A surface that mixes greasy and charged side chains sets a binder a chemical problem: it must cover the nonpolar atoms closely without cutting off the charges from water or from a partner. The target here is a ferritin-like domain-containing protein from Fundidesulfovibrio, whose largely helical site combines aromatic, aliphatic and methionine side chains with glutamate and arginine. All structures and outcomes below are model predictions, and none has been checked by experiment.

Target sequence: MTKTLLKYLNEQLQTEIASFLEYSLRSASCGDPCMERELAAFALEEAEHIRQLMALIARNGGEVSMSAPQSFPADSLDDFFERSLAREDDAILRYTVLLPLLPTEADRAVLQSSIDQEALHREQILRLRSACGHSADRS

Starting 82-residue minibinder: MTKEQAEKYLRKIYDDAEEDEKKEDDPEIKELYKMKKEFVEAVLTLLDLSDPTEEQIKVLIKMAGAAGKYDKKIKKIKEELK

Predicted starting complex, target first:
Amino acid sequence: MTKTLLKYLNEQLQTEIASFLEYSLRSASCGDPCMERELAAFALEEAEHIRQLMALIARNGGEVSMSAPQSFPADSLDDFFERSLAREDDAILRYTVLLPLLPTEADRAVLQSSIDQEALHREQILRLRSACGHSADRS
Amino acid sequence: MTKEQAEKYLRKIYDDAEEDEKKEDDPEIKELYKMKKEFVEAVLTLLDLSDPTEEQIKVLIKMAGAAGKYDKKIKKIKEELK
């Protein structure tokens, strides 16, 4: 495994940990039961991405590096959606850059599945923002 | 904290949430206990990977700490039902 590949895999891992933490915390603190359940599902899918990345790094002889953000901004729902969309776009871009660097089709298939899930998360966040915009703006 | 200590700690949180869910009649509160269990189980799965370092275990325990936010919400809802 090249140092560049290991660096990008571990950067992706940090992004997934941040996503897991923020989705789980916002799920627990939001006032809408439907949104609460959807954000919890996003967090659990990010946990699966974390597992896949840890296994991929180890399988390719790399050393896993983990850290967690100390906190997240206590800000508006709009700020949360904007930050989440940016993080999802960053994750998709990094996974896409990583694809040709992986040595096997099996490893590439894992990351392609993750790209597809992040793209779905992005669309679902846009739908949540649109649906919650009426309620959040009037609350 | 060792892997075994972390697993025991998380397993107890899971088991306690399962017991509390069974005792609960309110469907919203039952769902919150279910979500708490799902988060703890996800972290247990990550912990069961190879031999994690102490630093990796610290991050995994922090990830499980999100489950505590469900406890606060459950307490608030129970006060409102009284």

The binder meets the target with its second and third helices. Each candidate is made from, and compared with, the best design so far, called the parent sequence. Mutations are always in the binder.

With Phe39→Tyr, the modelled interface deteriorates. In helix 2, either ring lies against target Phe20, Ser24, Ala40, Ala43 and Leu44, though binder Lys73 now loses its hydrogen bond to the backbone of target Cys30. The added hydroxyl probably pays a price for leaving water in this mostly nonpolar pocket.

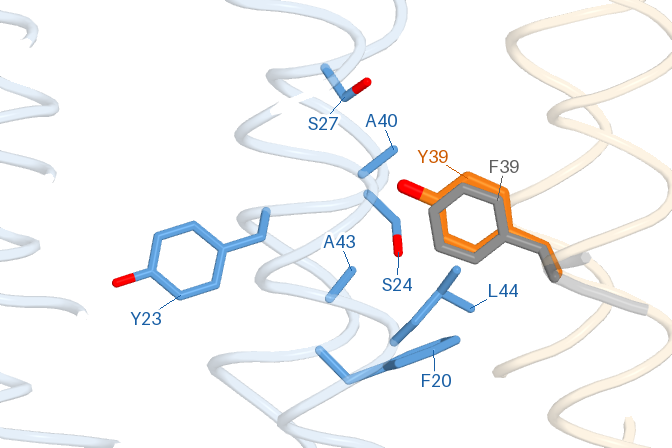
Phe39→Tyr near target Phe20, Ser24, Ala40 and Leu44, with the old side chain gray, the new one orange and target residues blue. Each close-up shows one of several predicted models, with close polar atoms joined by dashes; the text follows the consensus of the predictions, so the two can differ.

Val59→Trp is strongly disfavored by the calculation. The helix 3 valine nestles against target Ile17, Met66 and Ser67, whereas tryptophan reaches Ile17 and Leu21. Binder Lys62 also loses its hold on target Ala68 and the Pro69 backbone. Despite new contacts along helix 2, the indole seems too bulky to leave the binder seated against this loop.

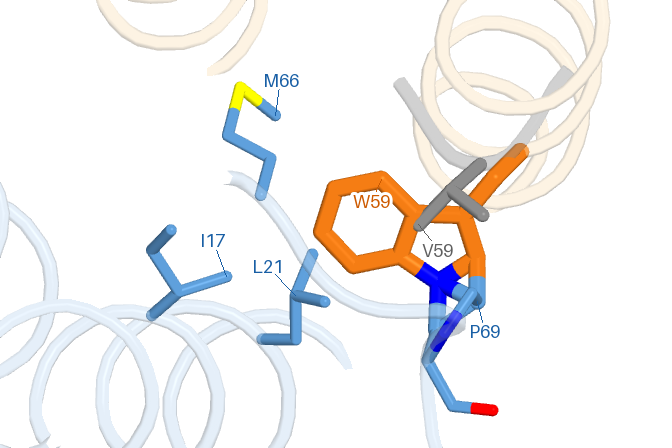
Val59→Trp near target Ile17, Leu21, Met66 and Pro69, with the old binder laid onto the new pose.

Gln56→Met improves the modelled interface. Both side chains reach from helix 3 to target Val64 and Met66, and nearby contacts shift a little. Methionine offers similar length without the polar amide, which plausibly suits these greasy partners better. This candidate becomes the parent sequence.

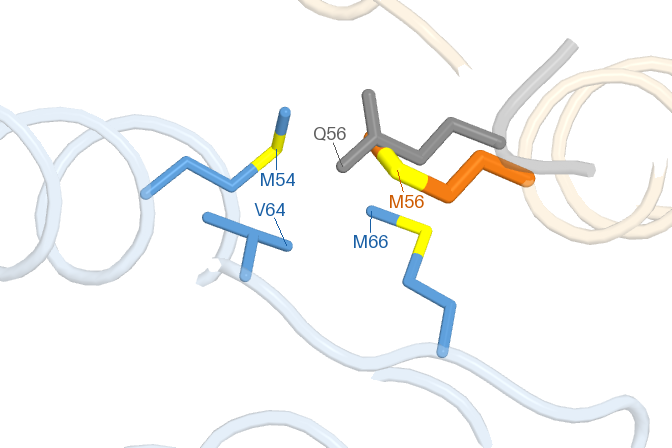
Gln56→Met beside target Met54, Val64 and Met66.

After Leu60→Asn, the modelled interface deteriorates sharply. The helix 3 leucine only grazes target Met66, yet with asparagine the binder has no reliably predicted placement. A polar amide may disrupt the nonpolar surface here, or the helix itself, since asparagine is a poor helix former.

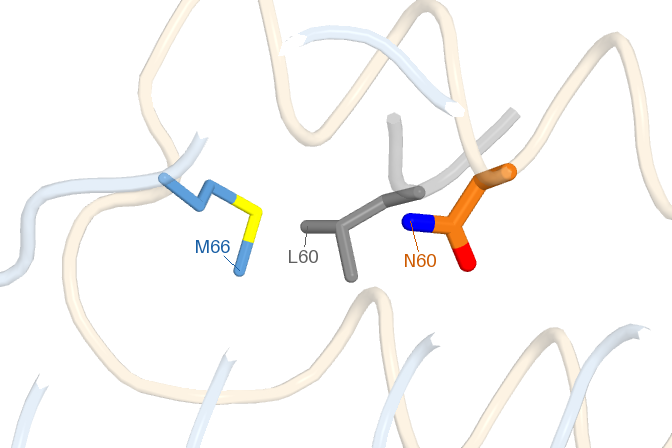
Leu60→Asn beside target Met66.

The calculation favors Glu28→Arg. Neither side chain at this helix 2 position makes lasting contact with the target. Binder Lys73 gains a hydrogen bond to the backbone of target Ser27, but the contacts do not really explain the result; a shift in overall charge may contribute. Arg28 joins Met56 in the parent sequence.

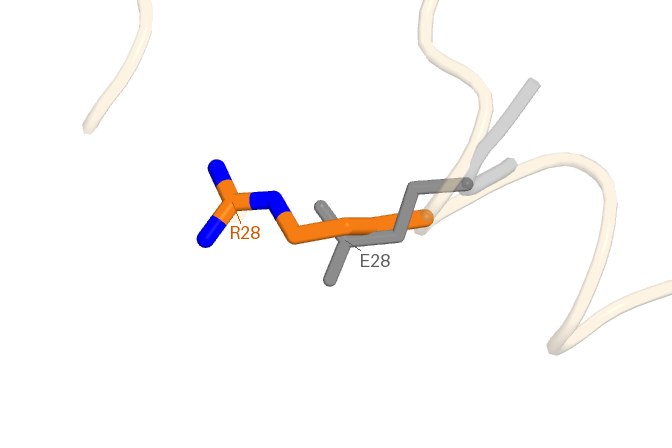
Glu28→Arg, with no target residue close enough to draw.

Phe39→Glu is disfavored. Glutamate hydrogen-bonds to target Ser24 but gives up the ring's packing across the pocket from Phe20 to Leu44. Together with the tyrosine result, this suggests that the pocket prefers a wholly nonpolar occupant, even when a hydrogen bond is available.

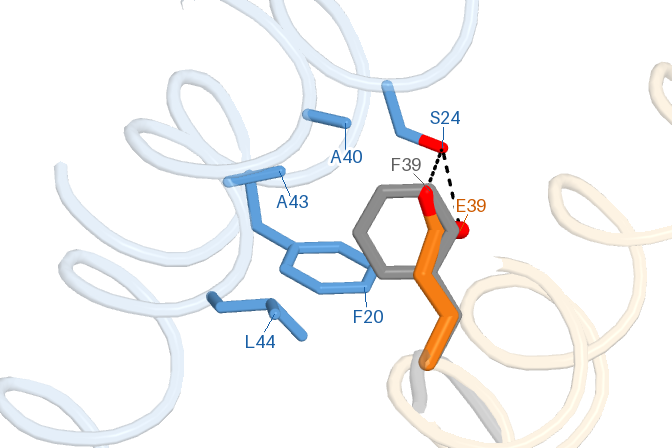
Phe39→Glu among target Phe20, Ser24, Ala40, Ala43 and Leu44.

Met63→Phe brings a large deterioration in the modelled interface. From helix 3, methionine touches target Ile17, Phe20 and Leu21, while phenylalanine keeps only Leu21. Binder Phe39 also parts from target Ala40, Ala43 and Leu44. A flexible chain can apparently fit where a rigid ring shifts the whole binder.

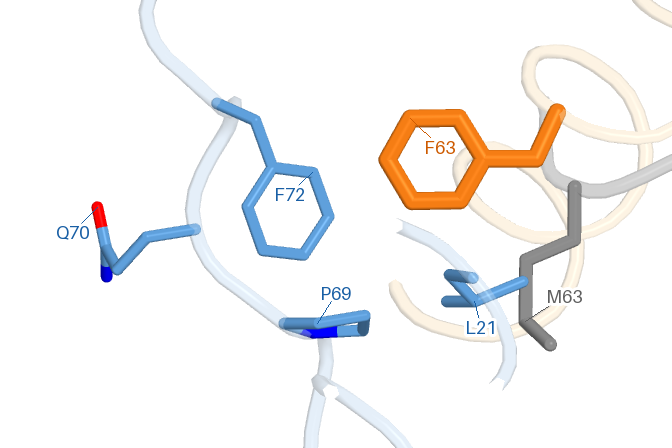
Met63→Phe near target Leu21, Pro69, Gln70 and Phe72, with the old binder laid onto the new pose.

Phe39→Glu + Thr53→Asn is heavily disfavored. The pocket again loses its ring, and this time the model cannot place the binder with confidence. Binder Thr53 lies in a loop and has no persistent target contact. Since Glu39 alone does less harm, Asn53 appears to add to the damage in this combination, perhaps by altering the loop.

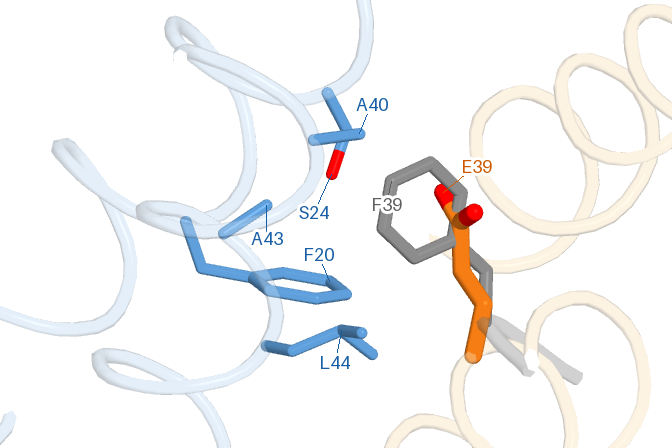
Phe39→Glu from the double mutant, with target Phe20, Ser24, Ala40, Ala43 and Leu44.

With Lys73→Ile, the modelled interface rates about the same. The helix 3 lysine forms a salt bridge with target Glu36 and hydrogen bonds to the backbone of Ser27 and Cys30. Isoleucine instead rests on target Ala28 and Ser29, and the contacts of helix 2 rearrange. New packing may offset the lost polar bonds. The parent sequence keeps its lysine.

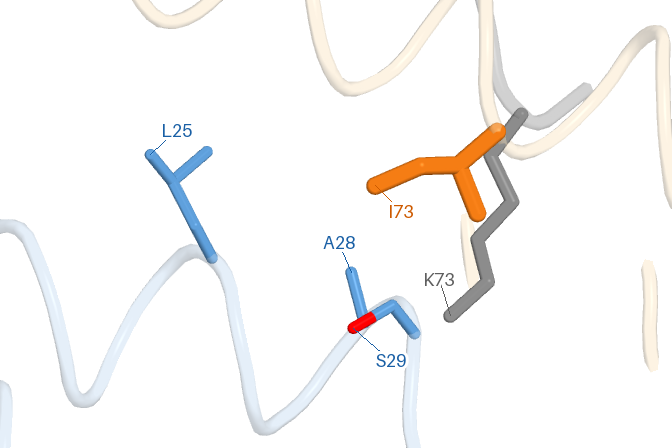
Lys73→Ile near target Leu25, Ala28 and Ser29, with the old binder laid onto the new pose.

The calculation strongly disfavors Leu32→Gln + Ser50→Thr. Position 32, in helix 2, skims target Glu36 before and after, while loop position 50 loses a faint contact with target Met54. The hydrogen bond from binder Lys73 to target Ser27 also disappears. These small changes hardly account for so large a decline, and neither mutation can be singled out.

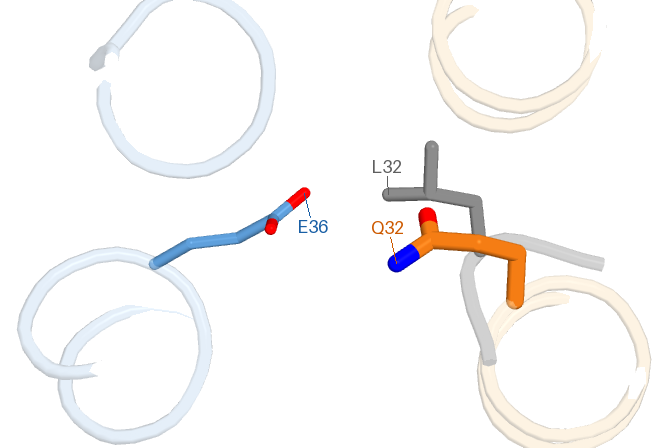
Leu32→Gln beside target Glu36.

Leu60→Arg + Ala66→Pro makes the modelled interface deteriorate severely. The original helix 3 residues lightly touch target Met66 and target Leu21 and Ser24, respectively, but the mutant has no dependable pose. Arginine brings charge to a greasy region, and proline interrupts a helix's backbone hydrogen bonding, so either could be responsible.

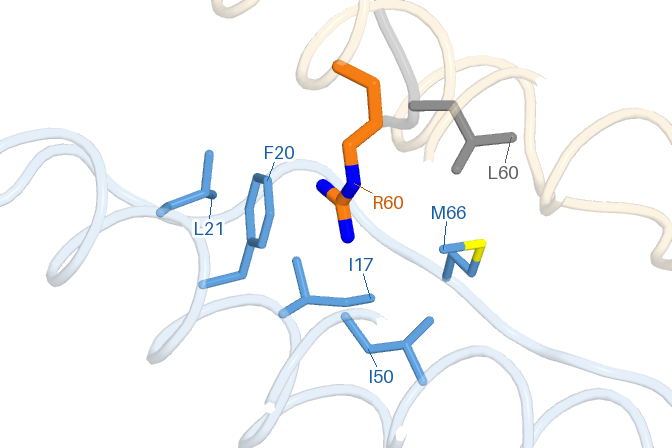
Leu60→Arg near target Ile17, Phe20, Leu21, Ile50 and Met66, with the variant laid onto the earlier pose.

Leu46→Met + Lys69→Gly leaves the calculation essentially indifferent. In helix 2, methionine keeps leucine's contacts with target Ile50 and Arg51 and adds Ala47 and Met54. In helix 3, glycine gives up lysine's packing on target Leu25 and only brushes Ala28. A gain and a loss may cancel, or both may be minor. Neither mutation is carried forward.

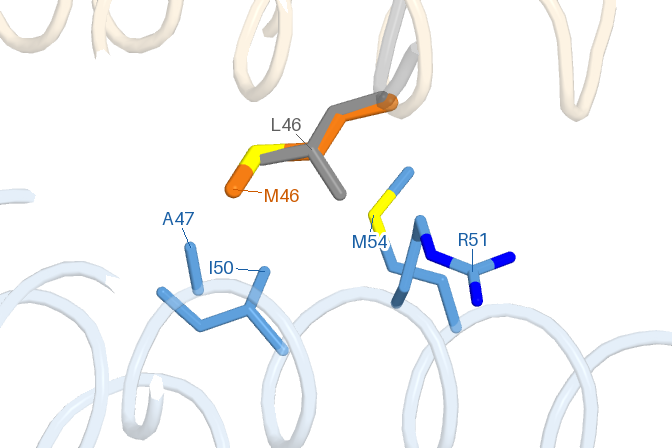
Leu46→Met among target Ala47, Ile50, Arg51 and Met54.

On Leu32→Trp, the modelled interface deteriorates. Tryptophan presses more fully on target Glu36 than leucine does, but binder Met35 loses that partner, and binder Tyr70 and Lys73 lose their hydrogen bonds to target Ser27. The large ring seems to gain its contact at its neighbors' expense.

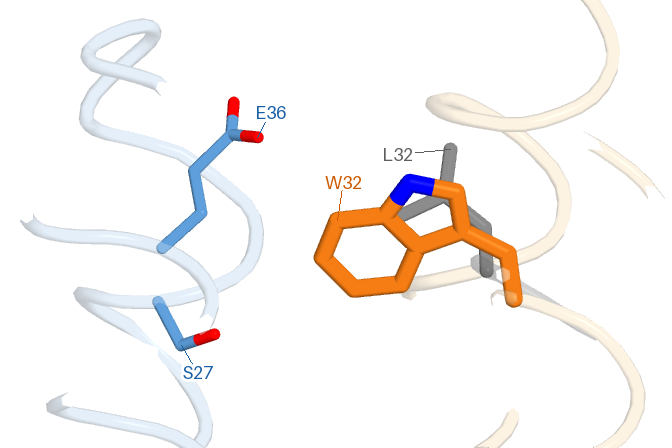
Leu32→Trp near target Ser27 and Glu36.

Ala42→Lys + Leu46→Arg is strongly disfavored. In the parent sequence, these helix 2 residues face the target, alanine just reaching Leu44 and Ala47, and leucine lying on Ile50 and Arg51. With both replaced, no trustworthy arrangement emerges. Crowding and repulsion from target Arg51 are plausible causes, though the mutations' separate effects are unknown.

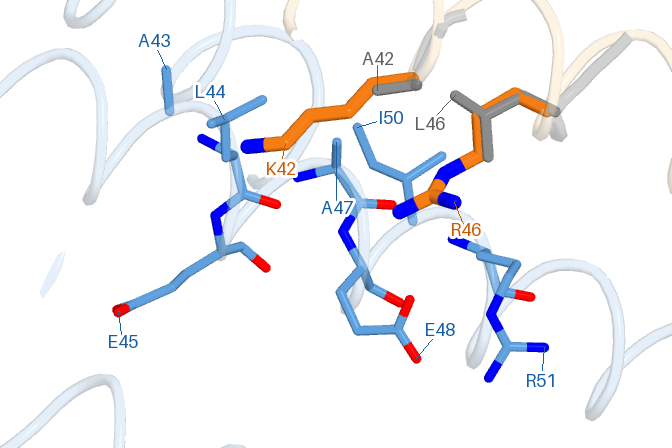
Ala42→Lys + Leu46→Arg near target Leu44, Ala47, Ile50 and Arg51, with the variant laid onto the earlier pose.

Val59→Leu causes the modelled interface to deteriorate markedly. Leucine keeps target Met66 and touches Ala68 but loses Ile17 and Ser67. As with tryptophan, binder Lys62 no longer bonds to the target Pro69 backbone. Both replacements are hydrophobic and larger than valine, so size and shape are the likely constraints.

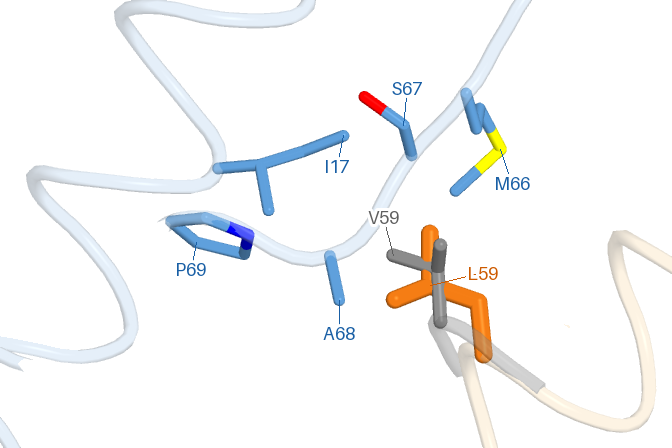
Val59→Leu beside target Ile17 and the loop from Met66 to Pro69.

Leu49→Glu + Leu60→Phe is favored by the calculation. In helix 2, glutamate retains leucine's packing on target Arg51 and adds a salt bridge to it. Phenylalanine turns a glancing contact with target Met66 into packing on both Met54 and Met66, while binder Met63 trades target Leu21 for Ile50. Pairing opposite charges and setting a ring against methionines both make chemical sense, but the credit cannot be divided. Both mutations enter the parent sequence.

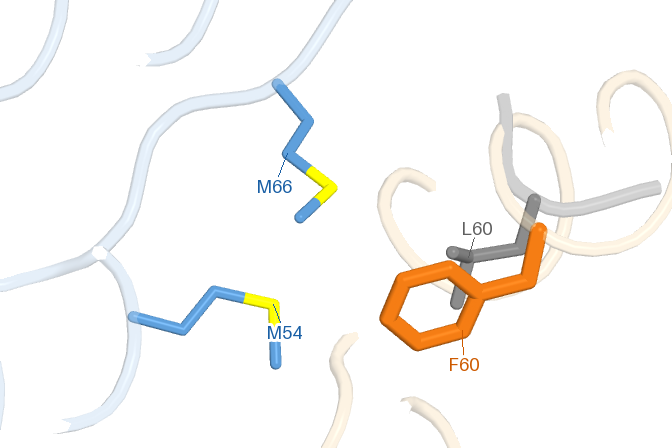
Leu60→Phe beside target Met54 and Met66.

Asp51→Asn leaves the modelled interface practically unchanged. This binder loop position stays out of steady contact with the target in both forms, which fits its tolerance of the lost charge. The parent sequence is retained.

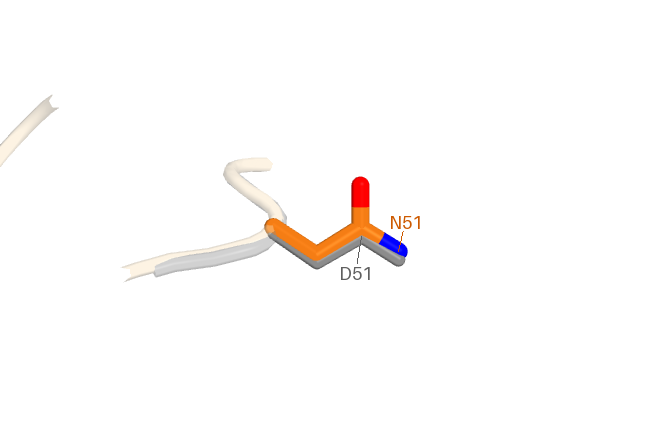
Asp51→Asn, with no target residue close enough to draw.

The best design overall carries Glu28→Arg + Leu49→Glu + Gln56→Met + Leu60→Phe. The calculation favors it over the starting design by a wide margin and predicts its interface with confidence.

Final sequence: MTKEQAEKYLRKIYDDAEEDEKKEDDPRIKELYKMKKEFVEAVLTLLDESDPTEEMIKVFIKMAGAAGKYDKKIKKIKEELK

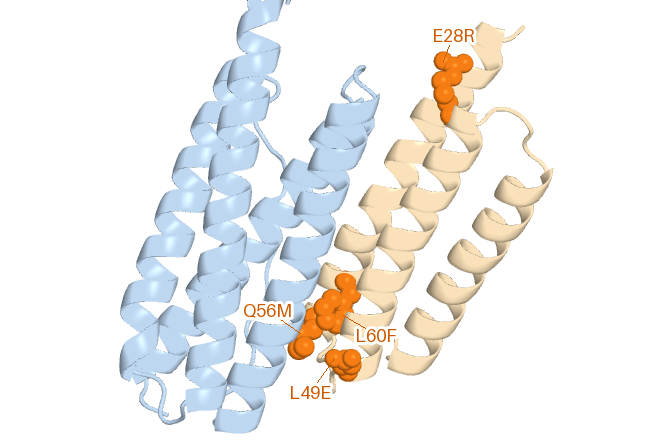
The final complex, with the target pale blue, the binder pale orange and side chains that differ from the start as orange spheres.

Against this target, the predictions favor a closely fitted nonpolar center. Binder position 39 does best with phenylalanine in the pocket lined by target Phe20, Ala40, Ala43 and Leu44. Position 59 calls for compact valine, and position 63 for flexible methionine. The target patch of Met54, Val64 and Met66 suits methionine at binder position 56 and a hydrophobic residue at 60, phenylalanine in the best design. Binder position 46 covers target Ile50 with leucine, or possibly methionine.

Around that center, the favored design pairs binder Glu49 with target Arg51, binder Glu31 and Glu38 with target Arg37, and binder Lys73 with target Glu36, although Lys73 appears replaceable. Binder Lys62 hydrogen-bonds to the target loop backbone at Pro69 and Gln70, and arginine is preferred to glutamate at binder position 28 for reasons that remain unclear.

The predictions argue against polar groups at binder positions 39 and 60 and against extra bulk at 32, 59 and 63. On the weaker evidence of paired mutations, they also discourage positive charges at 42 and 46 and a proline within helix 3.